The target is large ribosomal subunit protein bL25 from Actinobacillus pleuropneumoniae serotype 3.

Target sequence: MSFKFEAEVRSAQGKGASRRLRHNGQVPAIIYGGNAEPVSIILDHDKVNNAQAHDAFYNEVLTIVVAGKEEQVKVQAIQRHPTKPKLVHLDFKRA

Starting antibody Fv, numbered sequentially along each chain: VH: QVQLVQSGAEVKKPGASVKVSCKASGYTFDVTFINWVRQAPRQGLEWMGMIAEEIDDTRYAQKFKDRVTMTRDTSTSTVYMELSSLRSEDTAVYYCARQTSNLLSSSNLHYWGQGTLVTVSS VL: DIVMTQTPLSLSVTPGQPASISCRSSESLVLYGLYNLLYWYLHKPGQPPQLLIYLASNRASGVPDRFSGSGSGTDFTLKISRVEAEDVGVYYCMQRLLFPYTFGGGTKVEIK

In silico complex, binder last:
């Protein structure tokens, strides 16, 4: 199973911006590792949340498309809401 | 607001090690990194590496890979750069500088520590 | 490593006249087809480097509007429309696209 997600480079900063993203059905994440710059991004929450229910999401290389350019990554960490089935933040490491 | 305060000047002999600290203030929501940059007398600026404050991501320039170690103490918001097997060529001013994972932020590599002079002499 | 080549190595400018500094990278500095990861600094003795321009063309907070950055890909320019005495120092470009981050060799600007 191959996972591919559309992402935007995050422009908004701070705690308020993060809460607004989540309120609007988005989830913040970071791409880091490899030889390139670490980048904060924004993903569609429901698409990522549905995908993370599959074991393959954690075991395979994922594709994140940022401004039309592909990043190959693996999930490194997920921060989840303590009481609701919602994602708060994801960490992706370049493969 | 954002402030980076470094440890004081050091004088070392060849073969010794030096450990320079950089204490950061001003919390951010984004993942942050502390970069180390040095300038030897009559030389340009040289990037040595960086360490993330919140995640396991540490990068060293190849030139320093075998001699540099960067560590952090999250309880005191302090990072450390230790350079071992010192040579006279390591005489320089060492700076720390802060970066966030927010690519577009105007604060990336904008705030620098005051610098730490390390002198290596026989 | 990405090599950053600055020209000229030094510049002697009459006060009030323009100055132009070129920075060329060995590889494109564009991330995601959109962002030029090129920074300009002024470094004066006894002080930390001062950020002038980030992302090739954006002035850092507190930097006078006589400073402007331009260029994309591999060729970048810093312009000072009217050089003042306080602008004396060594100017560096820096790339942050790929590790290790690398600086140009510097351009010393002096008043004649």
């Amino acid at each position: 199973m191959s996972f591919k997600f559309e992402a935007e480079v995050r422009s908004a900063q701070g705690k308020g911006a993060s809460r607004r993203l989540r309120h609007n059905g988005q989830v913040p994440a970071i791409i880091y590792g490899g030889n390139a710059e670490p980048v904060s991004i924004i993903l569609d929450h429901d698409k990522v949340n549905n995908a993370q229910a599959h074991d393959a999401f954690y075991n395979e290389v994922l594709t994140i498309v940022v401004a039309g350019k592909e990043e190959q990554v693996k999930v490194q960490a997920i921060q989840r809401h303590p009481t609701k089935p919602k994602l708060v933040h994801l960490d992706f490491k370049r493969a | 607001q954002v402030q980076l305060v470094q440890s004081g000047a050091e004088v070392k002999k060849p073969g010794a090690s030096v450990k320079v600290s950089c204490k950061a203030s001003g919390y951010t929501f984004d993942v942050t990194f502390i970069n180390w940059v040095r300038q030897a007398p009559r030389q340009g600026l040289e990037w040595m590496g960086m360490i993330a404050e919140e995640i396991d991501d540490t990068r060293y320039a190849q030139k320093f890979k075998d001699r540099v170690t960067m560590t952090r103490d999250t309880s005191t918001s302090t990072v450390y750069m230790e350079l071992s097997s010192l040579r006279s060529e390591d005489t320089a001013v060492y700076y720390c500088a802060r970066q966030t994972s927010n690519l577009l932020s105007s604060s990336n590599l904008h705030y620098w520590g005051q610098g730490t002079l390390v002198t290596v002499s026989s | 490593d990405i090599v950053m080549t600055q020209t000229p190595l030094s510049l002697s400018v009459t006060p009030g006249q323009p100055a132009s500094i070129s920075c060329r990278s060995s590889e494109s500095l564009v991330l995601y087809g959109l962002y030029n990861l090129l920074y300009w600094y002024l470094h004066k003795p006894g002080q930390p480097p001062q950020l002038l321009i980030y992302l090739a063309s954006n002035r850092a907070s507190g930097v006078p509007d006589r400073f402007s950055g331009s260029g994309s890909g591999t060729d970048f320019t810093l312009k000072i429309s009217r050089v003042e005495a306080e602008d004396v120092g060594v100017y560096y470009c820096m790339q942050r696209l790929l590790f290790p981050y690398t600086f140009g060799g510097g351009t010393k600007v002096e008043i004649k």

All structures and binding effects here are predicted by computation rather than measured in a lab.

Round 1 makes the heavy-chain mutation L104→Q, which is predicted to bind better and becomes the running best. The leucine rests against target V9 and S11. Glutamine gives up V9, keeps S11 and hydrogen-bonds to the backbone of target R10. A polar amide probably suits the exposed backbone of this target loop.

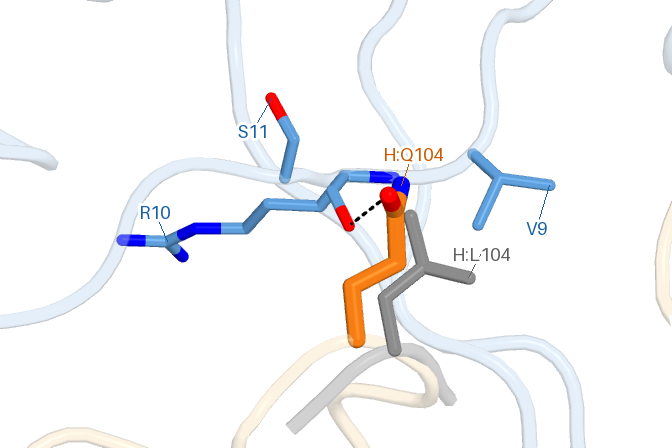
Heavy-chain L104→Q, with the old side chain in gray, the new one in orange and target V9, R10 and S11 in blue. Dashes in these pictures mark polar contacts in a single prediction; only those that persist from model to model count as bonds in the text.

Round 2 tries heavy-chain F29→S, and predicted binding is about the same, so the running best stands. Phenylalanine lies against target G14 and K15, whereas serine only grazes G14. The aromatic ring apparently contributes little here, despite its size.

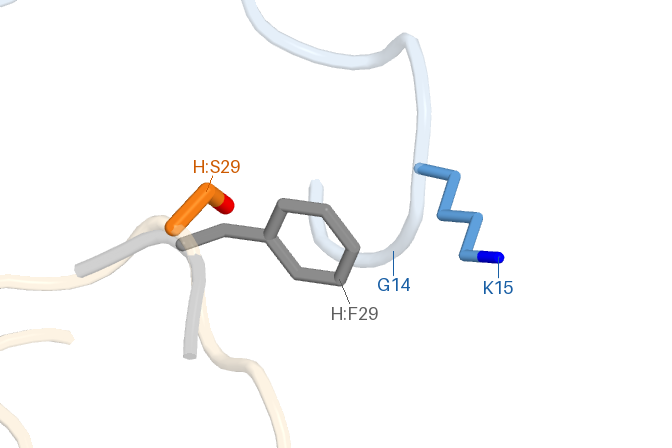
Heavy-chain F29→S beside target G14 and K15.

In round 3, heavy-chain Q104→N is predicted to be tolerated, with no gain, and is not kept. The shorter amide preserves the hydrogen bond to the target R10 backbone and touches target A12 as well as S11. Either side-chain length seems able to reach this loop.

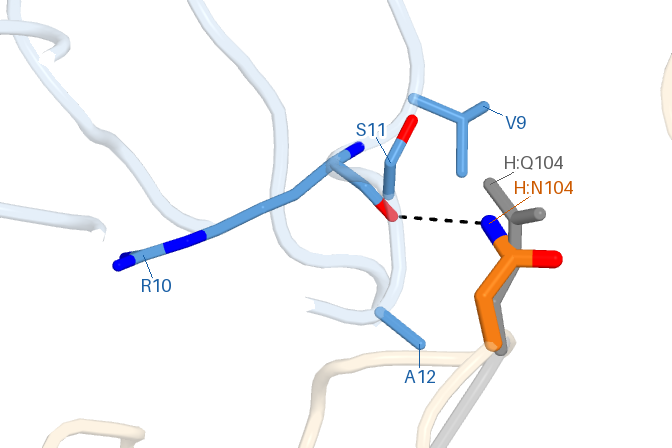
Heavy-chain Q104→N with target V9, R10, S11 and A12.

Round 4 pairs heavy-chain S101→R with heavy-chain N102→S, and the design is far less likely to bind, by the model. In the running best, S101 sits against target I30 and hydrogen-bonds to target S40 through both backbone and hydroxyl, while N102 bonds to the target A12 backbone. The mutant cannot be placed reliably, so its contacts are unknown. Arginine may be too bulky for the serine's close fit, but the two mutations cannot be separated. Both are dropped.

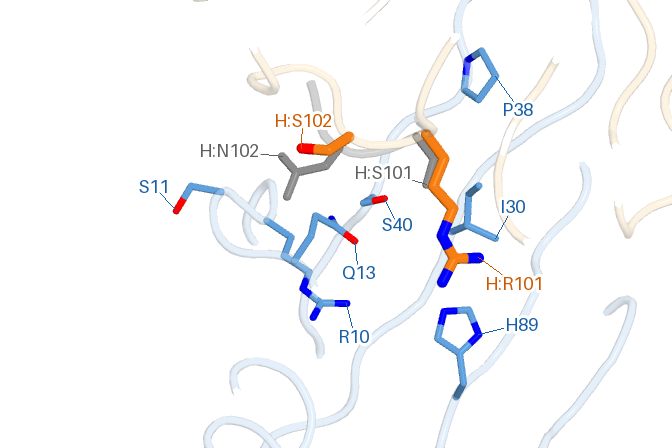
Heavy-chain S101→R and N102→S, with target residues including Q13, I30, P38 and S40.

Heavy-chain N102→Q, in round 5, is predicted to bind worse and is discarded. Glutamine keeps the bond to the target A12 backbone and adds contact with target Q13. Nearby, however, heavy-chain S105 loses its hydrogen bond to Q13, and heavy-chain Q104 comes away from target S11. The extra length may disturb the rest of CDR-H3.

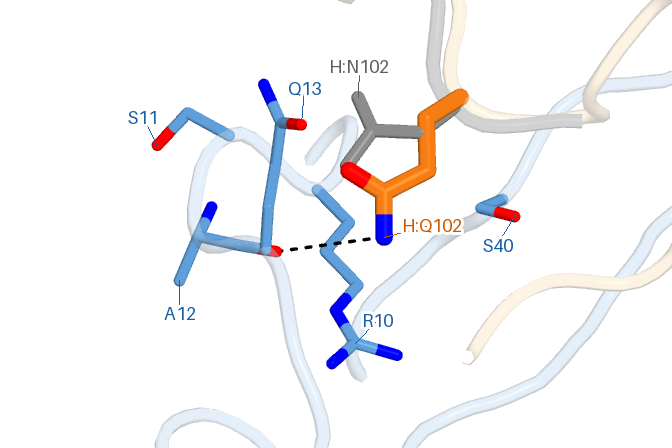
Heavy-chain N102→Q near target S11, A12 and Q13.

Round 6 combines heavy-chain F29→S with light-chain Y35→F, leaving predicted binding essentially unchanged. The serine has no lasting contact with the target, while the light-chain phenylalanine meets target V9 just as tyrosine does. This suggests that the tyrosine's hydroxyl is dispensable. Neither mutation is carried forward.

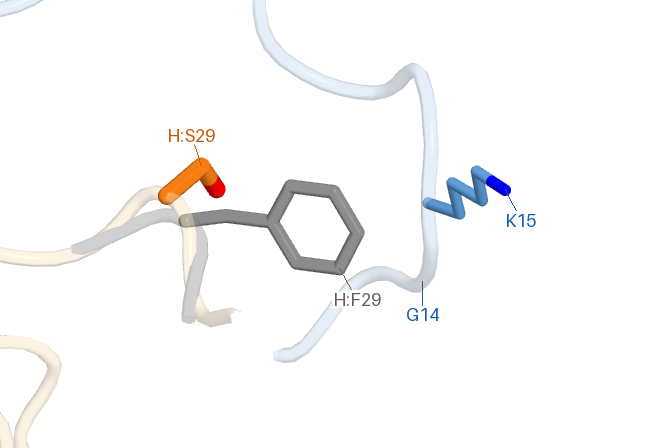
Heavy-chain F29→S next to target G14 and K15.

With heavy-chain V31→D in round 7, the design is about as likely to bind as the running best, by the model. Aspartate retains valine's contact with target I30 and adds a hydrogen bond to target H89, but it also puts a negative charge near target D91. The new bond and the repulsion may cancel. Valine stays.

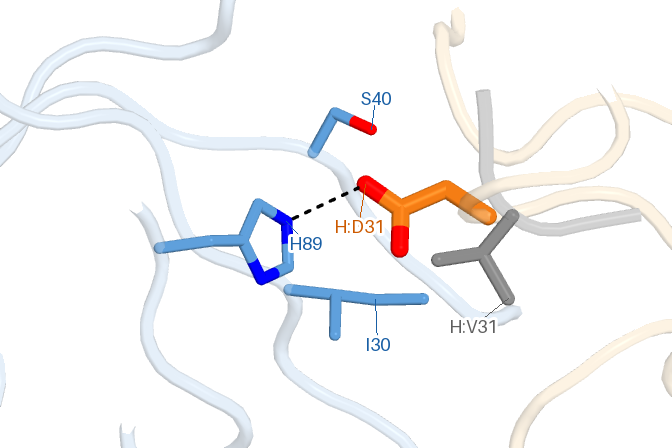
Heavy-chain V31→D with target I30, S40 and H89.

Round 8 brings heavy-chain F29→D and heavy-chain Q104→L, a pair that is predicted to be advantageous and becomes the running best. Leucine trades the bond to the target R10 backbone for its original packing against target V9 and S11. Where phenylalanine leans on target G14 and K15, aspartate only brushes R10, G14, A17 and S18. Alongside it, heavy-chain D30 gains a salt bridge to target R10, and heavy-chain Y27 meets target K15.

Because leucine is restored, this design differs from the start only by F29→D, so that mutation accounts for the predicted gain over the start. An acid plausibly suits this basic stretch of the target. Whether glutamine would do better than leucine alongside it is untested.

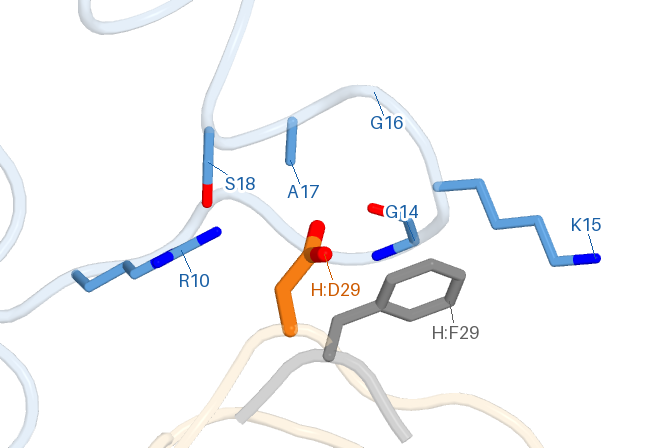
Heavy-chain F29→D beside target R10 and the stretch from G14 to S18.

In round 9, heavy-chain N102→I and light-chain Y32→L together are predicted to be damaging. Isoleucine touches target R10 and Q13, but the asparagine residue's hydrogen bonds to target A12 and S40 are gone. The light-chain tyrosine spans target V9, V39, V66, K69 and E71 and hydrogen-bonds to E71, whereas leucine reaches only V66 and K69. Heavy-chain L104 and light-chain Y35 also lose hold of target V9. Either mutation could be responsible, and neither is kept.

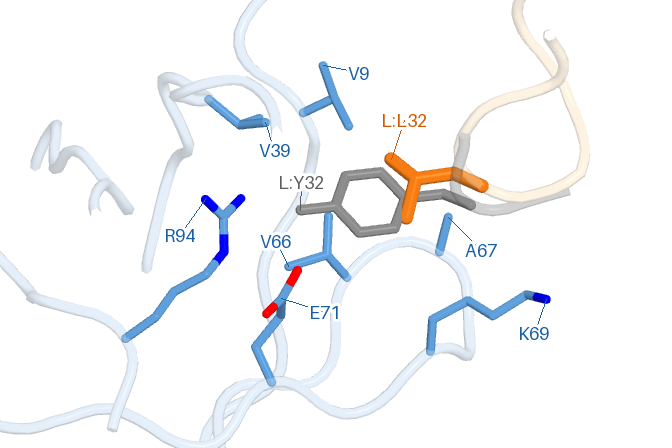
Light-chain Y32→L among target residues including V9, V39, V66, K69 and E71.

Round 10 tests light-chain Y101→K, which is predicted to be neutral and is not adopted. A hydrogen bond to target E37 becomes a salt bridge, while light-chain L37 and L97 lose their contacts with that glutamate. Those losses, or the cost of taking a charge out of water, may offset the new attraction.

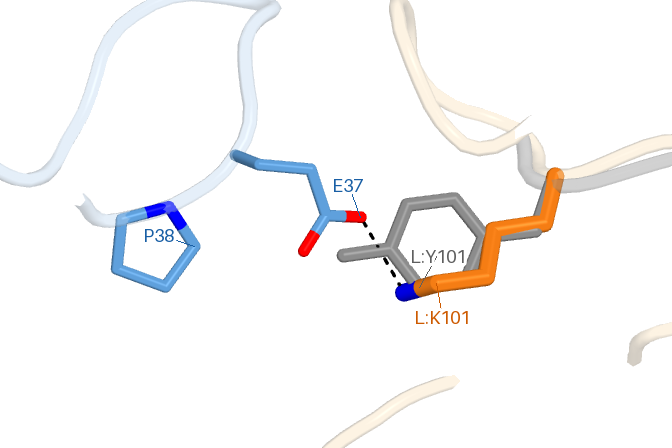
Light-chain Y101→K with target E37 and P38.

Round 11 tests light-chain R96→K, which is predicted to bind slightly better and joins the running best. Both residues form a salt bridge with target E37, and lysine also packs against it, perhaps fitting a little more closely. Elsewhere, heavy-chain D29 gains a hydrogen bond to the target S18 backbone, so the small benefit need not be entirely local.

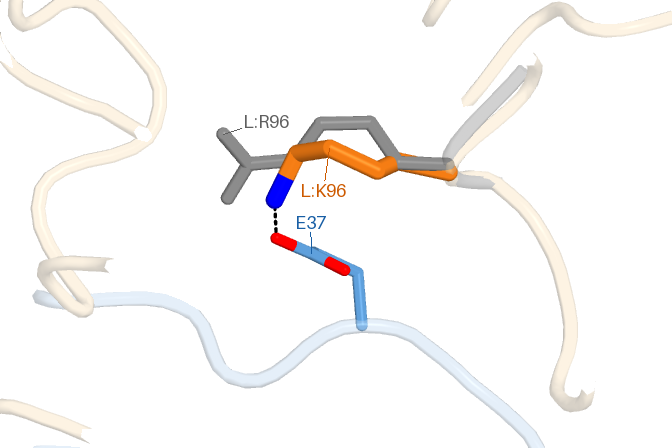
Light-chain R96→K beside target E37.

Heavy-chain S101→A, in round 12, is predicted to be tolerated without improving anything, so serine remains. Alanine loses the side-chain hydrogen bond to target S40 but preserves the backbone bonds to it and the packing against target I30. A small residue with a well-placed backbone seems to matter more than the hydroxyl.

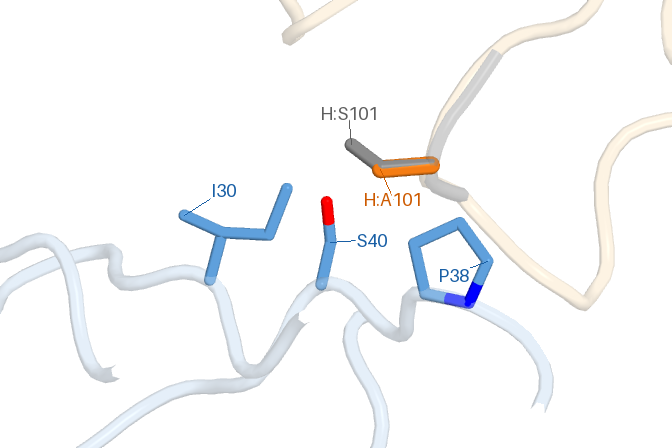
Heavy-chain S101→A with target I30, P38 and S40.

Round 13 introduces light-chain L31→S, making the design less likely to bind, by the model. Leucine only skims target V39, and serine makes no stable contact, so the direct contacts explain little. Light-chain Y32 does lose its packing against target E71, as does heavy-chain L103 against target V9. The leucine, which stays, may help position its neighbours.

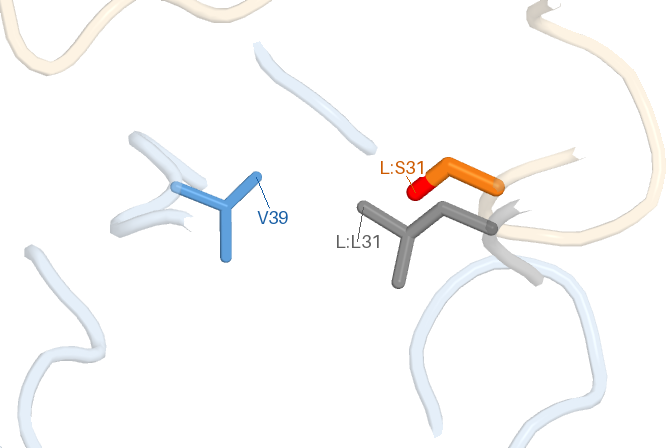
Light-chain L31→S near target V39.

In round 14, heavy-chain D57→Q makes no appreciable difference to predicted binding and is set aside. Aspartate and glutamine both lie against target Y32, which suggests that this contact does not depend on a negative charge.

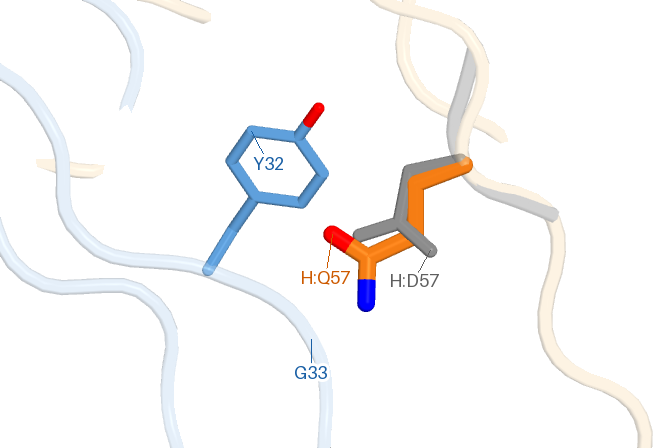
Heavy-chain D57→Q with target Y32 and G33.

Round 15 combines heavy-chain Y27→S and heavy-chain R59→Y, and the result is predicted to bind worse. Serine gives up the tyrosine's contact with target K15. The new tyrosine covers target G33 and G34 and bonds to both backbones, where arginine touches G33 and bonds to G34. Meanwhile, heavy-chain D29 and D30 lose their salt bridges to target R10. A loosened CDR-H1 is a plausible cause, although neither mutation is tested alone. The running best is unchanged.

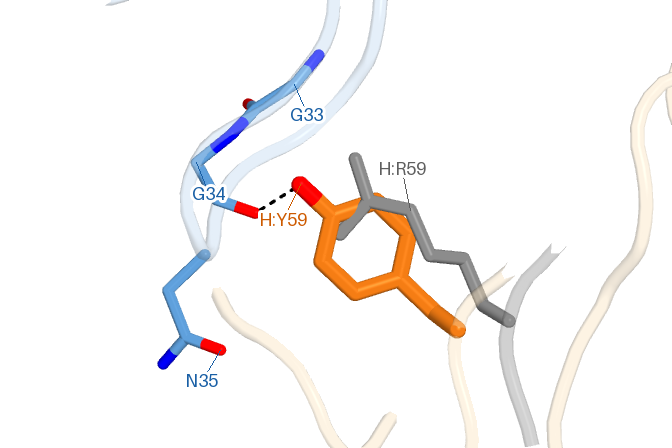
Heavy-chain R59→Y beside target G33, G34 and N35.

Heavy-chain D29→S and heavy-chain S101→A come together in round 16, where they are predicted to be damaging and are dropped. In the running best, D29 forms a salt bridge with target R10 and hydrogen-bonds to target S18, while its serine replacement merely grazes target K15. Alanine keeps the backbone pairing with target S40, loses the other bonds to it, and touches target I30, P38 and V39. Since S101→A alone is neutral in round 12, losing the aspartate is the likelier cause, though the mutations could interact.

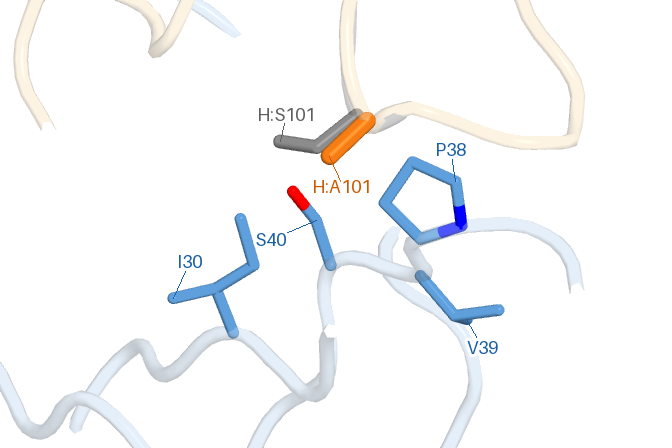
Heavy-chain S101→A among target I30, P38, V39 and S40.

Round 17 tries heavy-chain D57→Y, which is predicted to bind about as well as the running best and is not retained. Tyrosine keeps the contact with target Y32 and extends to target G33. With an acid, an amide and an aromatic ring all faring alike, this position looks permissive.

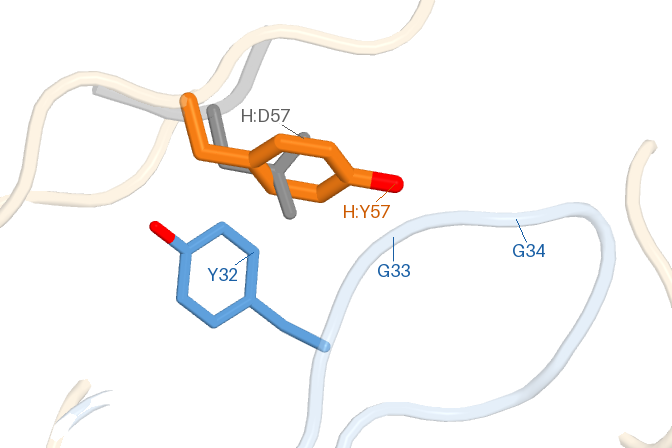
Heavy-chain D57→Y with target Y32, G33 and G34.

In round 18, heavy-chain S105→N is predicted to be tolerated but brings no gain, so it is not kept. Both residues hydrogen-bond to target Q13, and asparagine also rests against it. Farther away, heavy-chain Y27 gains contacts with target G14 and K15 as heavy-chain D29 loses its salt bridge to target R10, possibly an even trade.

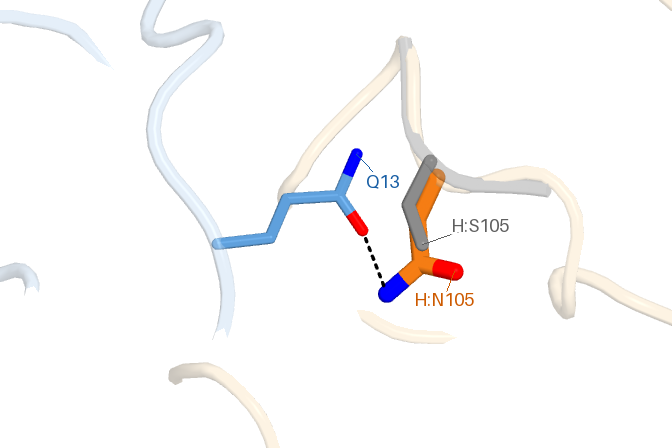
Heavy-chain S105→N beside target Q13.

The overall best is the round 11 design, which carries heavy-chain F29→D and light-chain R96→K. It is predicted to bind far better than the start, and its interface is modelled with confidence.

Its sequence is: VH: QVQLVQSGAEVKKPGASVKVSCKASGYTDDVTFINWVRQAPRQGLEWMGMIAEEIDDTRYAQKFKDRVTMTRDTSTSTVYMELSSLRSEDTAVYYCARQTSNLLSSSNLHYWGQGTLVTVSS VL: DIVMTQTPLSLSVTPGQPASISCRSSESLVLYGLYNLLYWYLHKPGQPPQLLIYLASNRASGVPDRFSGSGSGTDFTLKISRVEAEDVGVYYCMQKLLFPYTFGGGTKVEIK

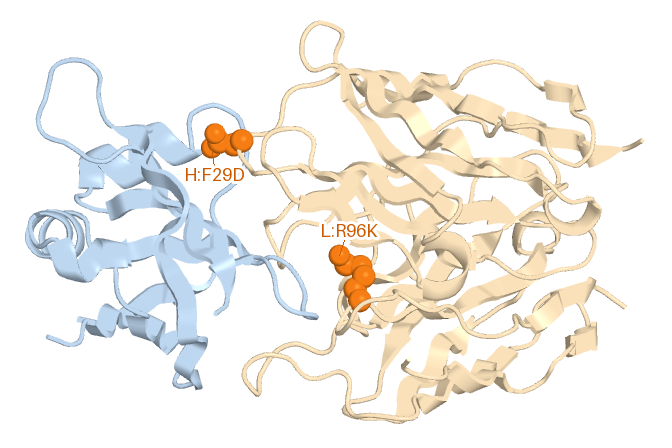
The whole final complex, with the target in pale blue, the binder in pale orange and the side chains that differ from the start as orange spheres.

Against this target, the predictions favor matching charges at two sites. Target R10 is met by aspartates at heavy-chain 29 and 30, with D29 also bonding to target S18 and providing the best-supported improvement. Target E37 is met by a positive residue at light-chain 96, where lysine is slightly preferred to arginine, and by hydrogen bonds from heavy-chain Q99 and light-chain Y101. Another lysine at light-chain 101, tried alongside R96, adds nothing.

The favored designs also keep a small residue at heavy-chain 101 to pair with the target S40 backbone, asparagine at heavy-chain 102, and light-chain F99 along target N35 and A36. Light-chain Y32 covers the patch around target V9, V39 and V66, with light-chain L31 as a possible support. There is more freedom at heavy-chain 57 and 105, and heavy-chain 104 accepts leucine or an amide, with glutamine ahead of leucine in the starting background.

The predictions argue against lengthening heavy-chain N102, trimming light-chain L31 to serine or giving up heavy-chain D29. On the weaker evidence of paired mutations, they also discourage a bulky residue at heavy-chain 101, removing the ring of light-chain Y32, and replacing heavy-chain Y27 and R59 together.